# Reading a nanobody interface on a DUF1811 protein

The target is a DUF1811 domain-containing protein from Bacillales, possibly just one domain of it. The site spans a helical surface of charged and hydrophobic side chains, together with neighbouring loops.

Target sequence: MRYSDMNEIELVKETERLRREAKRKVNEGKFHEVNVLEQKYYFAKSYLMNPEDIEPGTVYHVHGEAGIFKVNFVRGVMAWGYVNNQHPEVAFPIGRLYRPDWSDKGDCNE

Starting nanobody: QVQLQESGGGLVQPGGSLRLSCAASGTVDGSLSMGWYRQAPGKERELVASITFVGSTNYAESVEGRFTISRDNVKNTLYLQMNSLKPEDTAMYYCRDLDTGSWGQGTQVTVSS

Computed backbone of the complex, before any changes:
């Protein structure tokens, strides 16, 4: 079943399953499989979110990355943008993004 | 909802060490994506270190090689080992659940002779 076909209850269960499986594979030292499971986790988590909550032009931290990610646009559950203002443009599932402390919507007072 | 409690801050001389702890409790099984942030007087809060739910770590350049983030999944506790402390490390340190955005209340670290 594709994640886009799952309801919220099914998606929550799938994210929990992926977390447990990934932790098991870490304990077994199967790090290639861990990477795949982690990517699936963030992809499934993305379908629990509203893409409109990701704002183009703002910066985010990315789980598992050291740099900051500035979003250009969102298409489906994927955010496209630049890490550390450097080419090429890359994409992350929106579920892999989190706001820095200062990343209010640029204090959208206007 | 995850509840976070920091401890281990204090006053230490330059070159000293401290170990911060963050006890996490809530609905998760003790493997969270977590981070340590700090805020010095007059500065923005900044990410110091992070660890993903699978254990991958990342550090701010200013602390790399001196600080180590780690986690005890059994005790559901996040750690920050801070070595070779400098006056510029003086700040309020916060742990954060990176999945929910929840913050702890912070623990003060002061590096002064």
């Amino acid at each position: 079943m594709r994640y886009s076909d799952m309801n919220e209850i099914e998606l929550v269960k799938e994210t929990e399953r992926l977390r447990r499986e990934a932790k098991r594979k870490v304990n077994e030292g199967k790090f290639h499989e861990v990477n795949v499971l982690e990517q699936k986790y963030y992809f499934a988590k993305s379908y629990l979110m509203n893409p409109e909550d990701i704002e183009p032009g703002t910066v985010y931290h990315v789980h598992g990355e050291a740099g900051i990610f500035k979003v250009n646009f969102v298409r489906g559950v994927m955010a496209w943008g630049y890490v550390n203002n450097q080419h090429p443009e890359v994409a992350f599932p929106i579920g892999r993004l989190y706001r820095p402390d200062w990343s209010d919507k640029g204090d959208c007072n206007e | 909802q995850v509840q976070l409690q920091e401890s281990g801050g204090g006053l230490v001389q330059p070159g000293g060490s401290l170990r911060l702890s963050c006890a996490a409790s809530g609905t998760v099984d003790g493997s969270l994506s977590m981070g340590w942030y700090r805020q010095a007087p007059g500065k923005e809060r900044e990410l110091v270190a992070s660890i993903t739910f699978v254990g991958s770590t990342n550090y701010a350049e200013s602390v790399e090689g001196r600080f180590t983030i780690s986690r005890d999944n059994v005790k559901n506790t996040l750690y920050l080992q801070m070595n070779s402390l400098k006056p510029e490390d003086t700040a309020m340190y916060y742990c954060r659940d990176l999945d929910t955005g929840s913050w702890g209340q912070g623990t003060q670290v002061t590096v002064s002779s």

Numbering is sequential along each chain, with no antibody scheme applied. Every structure and binding change here is a computational prediction, not an observation.

## 1. Positions 53 and 98

Problem: How does p.Phe53Val/p.Leu98Phe rate as a change to the binder?

Solution: Neutral, by prediction, so the start remains the running best. The pose shifts. In CDR2, Val53 trades the target's Arg19, Glu38, Tyr41 and Tyr42 for Val26. In CDR3, Phe98 keeps target Tyr98 and adds His63 and Lys45. Hydrogen bonds vanish elsewhere, so gains and losses may cancel.

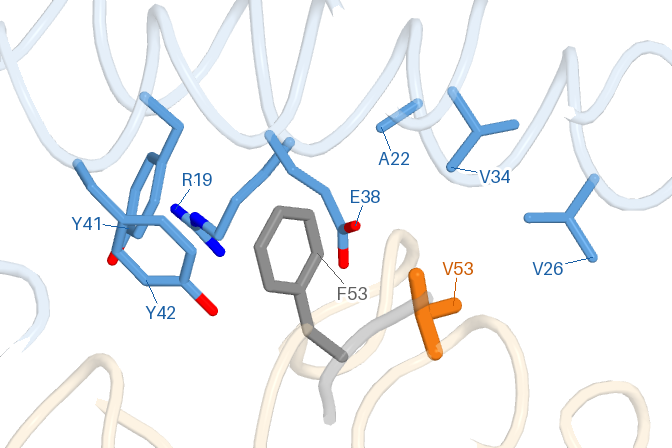
Close-up of p.Phe53Val, old side chain gray and new orange, with target residues including Val26 and Glu38 in blue. Throughout, dashed lines are the polar contacts of just the one model drawn; a bond that most other predictions lack is treated as absent in the text.

## 2. Positions 58 and 98

Problem: Does p.Asn58Phe/p.Leu98Ala strengthen the hold?

Solution: No, predicted binding gets far weaker, with no reliable pose. Asn58 in CDR2 grazes the target's Gly64–Ala66 loop, and Leu98 rests against target Tyr98. Added bulk at one or lost bulk at the other could be responsible.

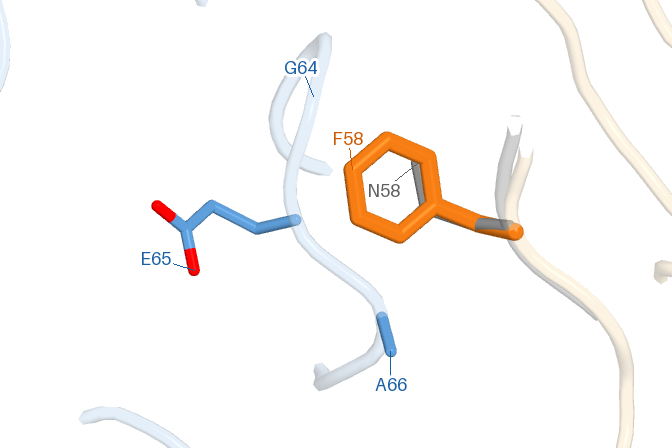
p.Asn58Phe overlaid on the earlier pose, beside target Gly64, Glu65 and Ala66.

## 3. Positions 29 and 99

Problem: How does binding shift, if at all, with p.Asp29Tyr/p.Asp99Glu?

Solution: Predicted binding shifts upward, making this the running best. In CDR1, Tyr29 gives up aspartate's salt bridge to target Lys23 and only brushes Arg19. In CDR3, Glu99 keeps the bridge to target Lys45 but drops Arg19. These contacts do not explain the gain.

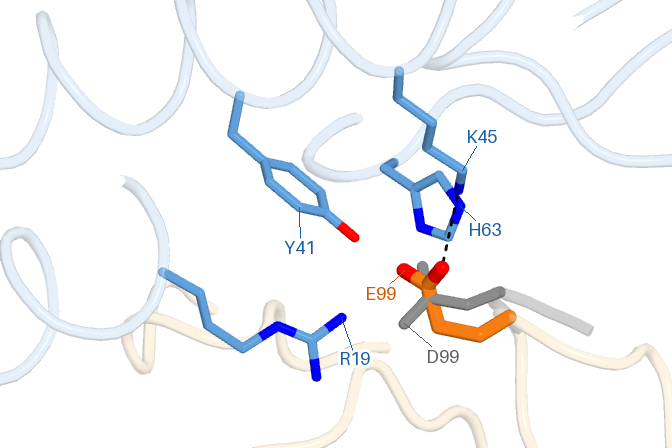
p.Asp99Glu with target Arg19, Tyr41 and Lys45.

## 4. Position 99

Problem: How would you rate p.Glu99Val?

Solution: Very harmful, the prediction says, and no dependable pose emerges. Valine cannot make glutamate's salt bridge to target Lys45, which suggests that this charge pair anchors CDR3.

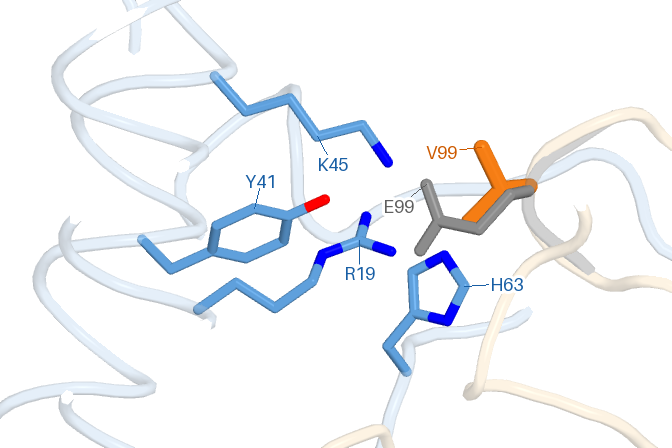
p.Glu99Val overlaid on the earlier pose, near target Tyr41 and Lys45.

## 5. Positions 54 and 99

Problem: Does p.Val54Ser/p.Glu99Val tighten the grip?

Solution: No, computed binding falls sharply, and the placement is uncertain. Val54 in CDR2 normally lies against target Val34 and Glu38, while Glu99 pairs with Lys45. Since Val99 alone causes a similar fall, we learn little about serine.

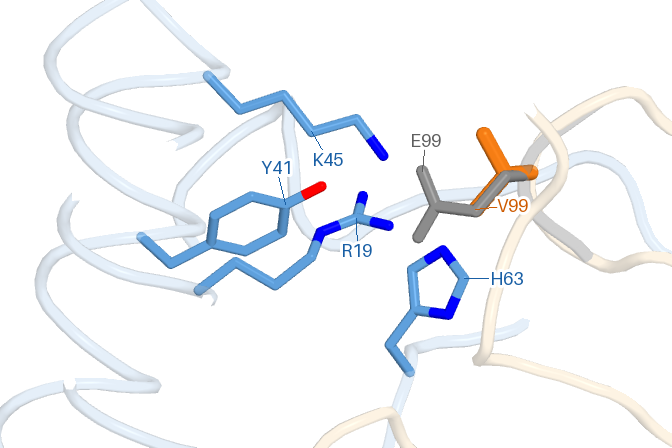
p.Glu99Val set on the earlier pose, with target Arg19, Tyr41 and Lys45.

## 6. Positions 53 and 54

Problem: Which way, if any, does p.Phe53Leu/p.Val54Ser move binding?

Solution: Far upward in the model, and this candidate becomes the running best. The pose shifts. Where phenylalanine meets target Arg19, Glu38 and Tyr41, Leu53 nestles against Ala22, Val26, Val34 and Glu38. Ser54 keeps target Val34, adds Asn35 and gains hydrogen bonding to Glu38, which Leu53's backbone also bonds. Tyr29 now engages target Arg19 and Arg20.

Leucine plausibly suits the hydrophobic patch and serine the acid beside it, but their contributions cannot be separated.

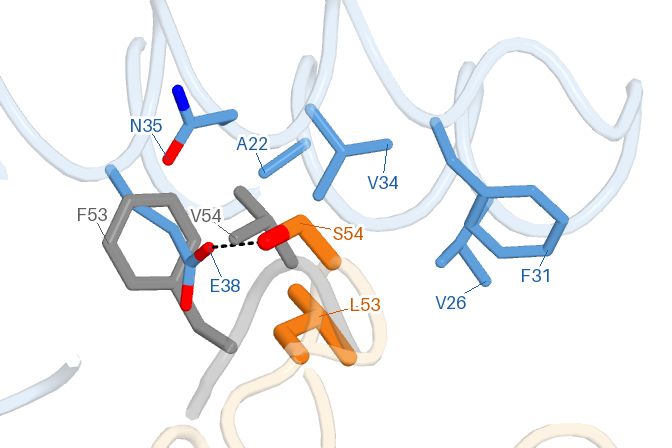
p.Phe53Leu/p.Val54Ser with target Val26, Val34 and Glu38, the old binder overlaid on the new pose.

## 7. Positions 30 and 99

Problem: What rating does p.Gly30Ser/p.Glu99Pro earn?

Solution: Strongly harmful, as computed. Ser30 in CDR1 loses glycine's backbone hydrogen bond to target Arg19. Pro99 touches target His63 and bonds Lys45 through the backbone, but forfeits the salt bridge and a hydrogen bond to Tyr41. Tyr29 also leaves the target's arginines. Either mutation could contribute.

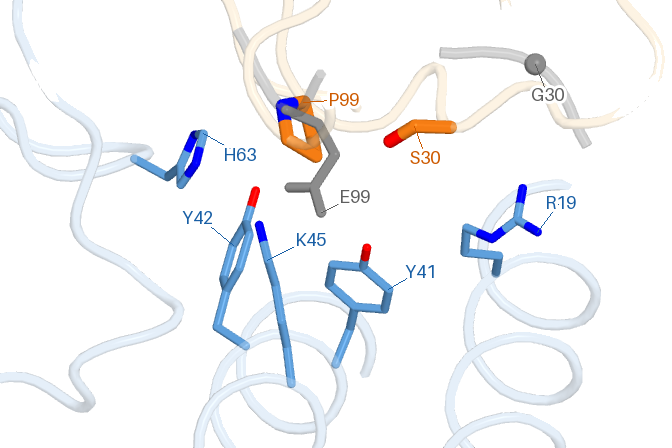
p.Glu99Pro/p.Gly30Ser with target Arg19, Tyr41, Lys45 and His63.

## 8. Position 31

Problem: Does p.Ser31Gly strengthen binding?

Solution: No, predicted binding weakens. Ser31 in CDR1 only skims target Arg19, and glycine skims Lys23. Despite some new contacts nearby, Tyr29 loses its hydrogen bond to target Arg20 and Gly30 its bond to Arg19. Perhaps glycine loosens the loop.

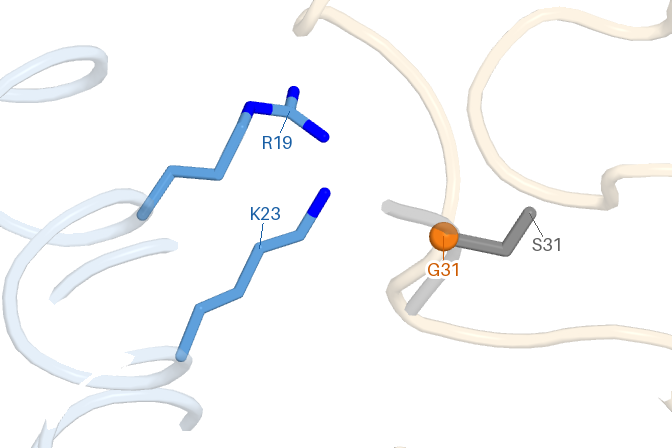
p.Ser31Gly beside target Arg19 and Lys23.

## 9. Positions 52 and 98

Problem: How does binding respond to p.Thr52Arg/p.Leu98Met?

Solution: It drops steeply in the prediction, leaving no trustworthy pose. Thr52 in CDR2 lightly touches target Glu38 and Gly64, where arginine might be too large despite its complementary charge. Methionine might instead fit target Tyr98 less well than leucine.

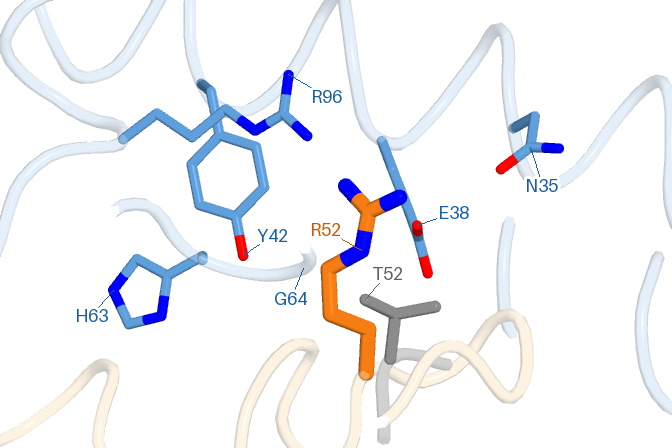
p.Thr52Arg with target Glu38, Tyr42 and Gly64.

## 10. Positions 32 and 96

Problem: How should we rate p.Leu32Val/p.Arg96Pro?

Solution: Very harmful, computationally, with no convincing placement. Leu32 in CDR1 leans on target Arg19 and Tyr41, and Arg96 in CDR3 hydrogen-bonds to target Arg99's backbone. Valine has less reach, while proline cannot donate that bond and restricts the backbone. Either may matter.

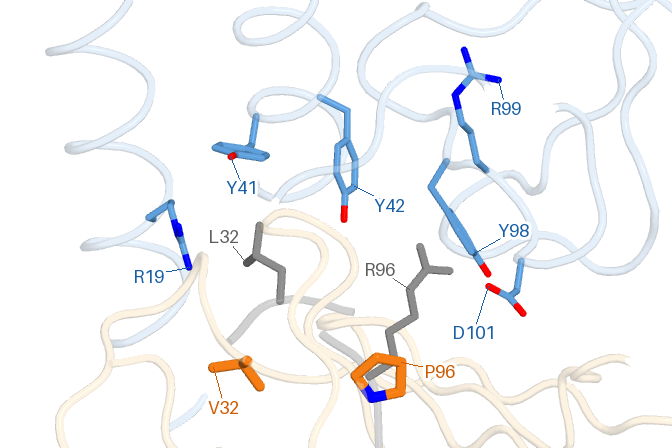
p.Leu32Val/p.Arg96Pro overlaid on the earlier pose, with target Arg19, Tyr41 and Arg99.

## 11. Position 53

Problem: Does p.Leu53Lys improve the hold?

Solution: No, modelled binding is far weaker and the pose unresolved. Although target Glu38 is close, leucine's other partners are Ala22, Val26 and Val34. Burying a charge among them is probably costly.

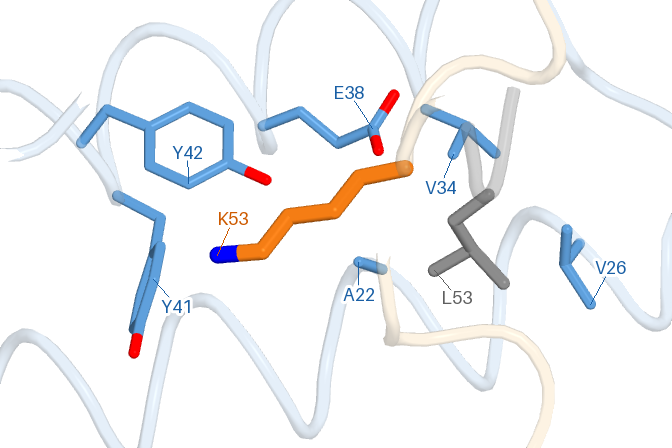
p.Leu53Lys overlaid on the earlier pose, among target Ala22, Val26, Val34 and Glu38.

## 12. Position 56

Problem: Where does p.Ser56Ile take binding?

Solution: Upward, by prediction, and it becomes the running best. Serine in CDR2 hardly reaches target Gly64, whereas isoleucine settles against it, plausibly covering exposed backbone. Tyr29 adds target Lys23. The gain comes despite Glu99 losing some contact with target Lys45 and framework Glu44 approaching the like-charged target Asp101.

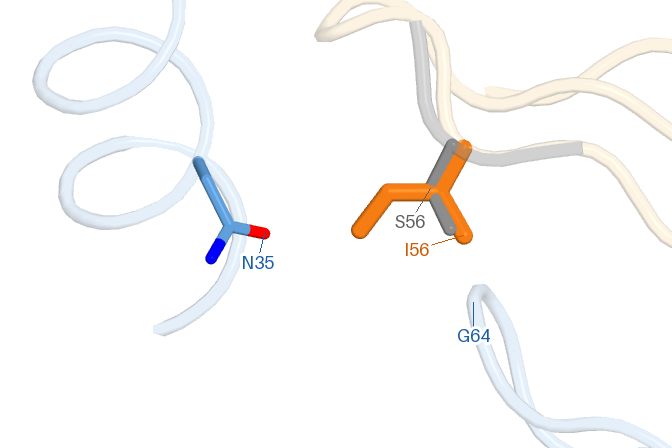
p.Ser56Ile with target Asn35 and Gly64.

## 13. Position 30

Problem: How does p.Gly30Ser rate on its own?

Solution: Harmful, in the model. The backbone hydrogen bond to target Arg19 survives, and Glu99 regains closer contact with target Lys45, so contacts do not explain the decline. CDR1 may need a backbone shape that glycine adopts more easily.

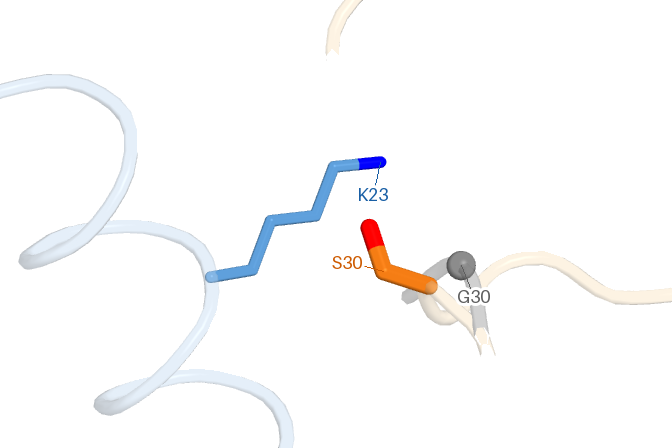
p.Gly30Ser near target Lys23.

## 14. Positions 33 and 54

Problem: Does p.Ser33Pro/p.Ser54Asp make binding stronger?

Solution: No, it is predicted to be much weaker, without a credible pose. Proline removes the CDR1 hydroxyl available to bond target His63. Aspartate puts a negative charge where Ser54 bonds target Glu38. Both are plausible causes.

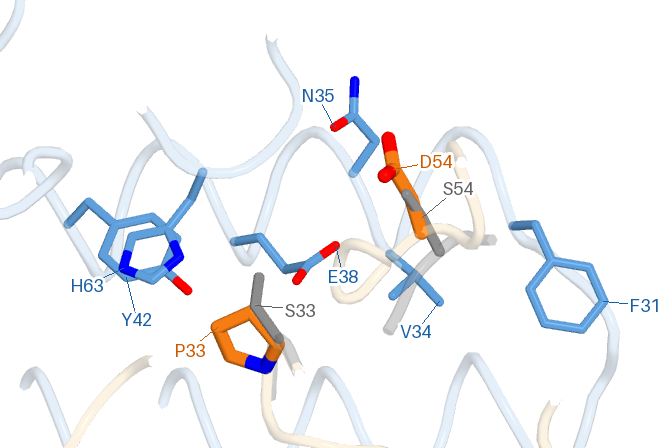
p.Ser54Asp/p.Ser33Pro overlaid on the earlier pose, with target Glu38 and His63.

## 15. Position 54

Problem: What shift, if any, follows p.Ser54Asn?

Solution: A large downward one in predicted binding. Asparagine touches target Phe31 and Val34 but loses serine's contact with Asn35 and hydrogen bonds to Glu38. Leu53 also lets go of Glu38. Polarity alone seems insufficient, and serine's compact geometry probably matters.

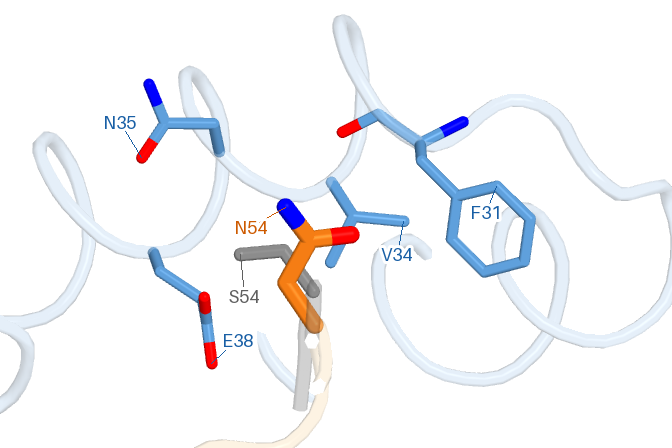
p.Ser54Asn with target Phe31, Val34, Asn35 and Glu38.

## 16. Positions 29 and 99

Problem: How would you rate p.Tyr29Phe/p.Glu99Arg?

Solution: Severely harmful, as modelled, with the binder in a different pose. Position 29 leaves target Arg19, Arg20 and Lys23 and merely grazes Glu65. Position 99 leaves target Tyr41 and Lys45 and skims Asn35. Repulsion from Lys45 is a likely cause, though the missing hydroxyl is not tested separately.

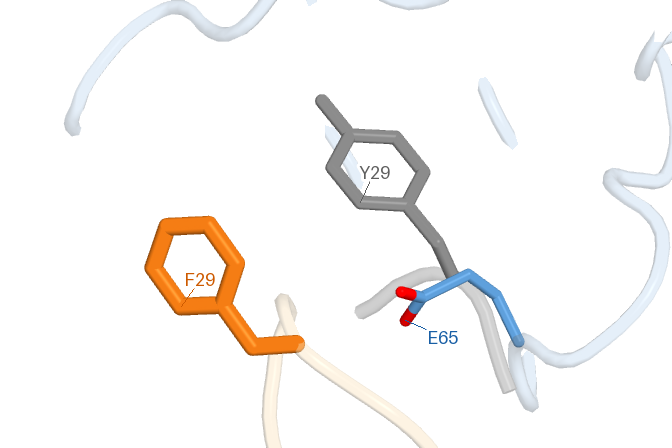
p.Tyr29Phe near target Glu65, the old binder overlaid on the new pose.

## What the target asks of a binder

The best design is candidate 12, carrying p.Asp29Tyr/p.Phe53Leu/p.Val54Ser/p.Ser56Ile/p.Asp99Glu. Its predicted binding is far better than the start's, and its interface is modelled with confidence.

Final sequence: QVQLQESGGGLVQPGGSLRLSCAASGTVYGSLSMGWYRQAPGKERELVASITLSGITNYAESVEGRFTISRDNVKNTLYLQMNSLKPEDTAMYYCRDLETGSWGQGTQVTVSS

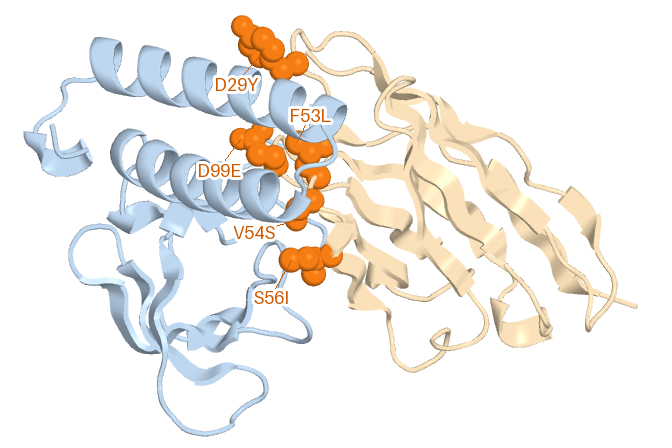
The final complex, target pale blue and binder pale orange, with changed side chains as orange spheres.

In CDR2, the predictions favor hydrophobic Leu53 against the target's Ala22, Val26 and Val34, small Ser54 bonding Glu38, and Ile56 covering Gly64. In CDR3, they favor acidic Glu99 facing target Lys45 and Tyr41. In CDR1, they favor keeping Gly30 and Ser31, with aromatic Tyr29 along target Arg19, Arg20 and Lys23. The binder's Leu32, Ser33, Asn58, Arg96 and Leu98 add contacts whose individual worth remains untested.

The predictions discourage lysine at binder position 53, asparagine at 54 and loss of the acid at 99. Every candidate introducing proline also fares badly, though always alongside another mutation.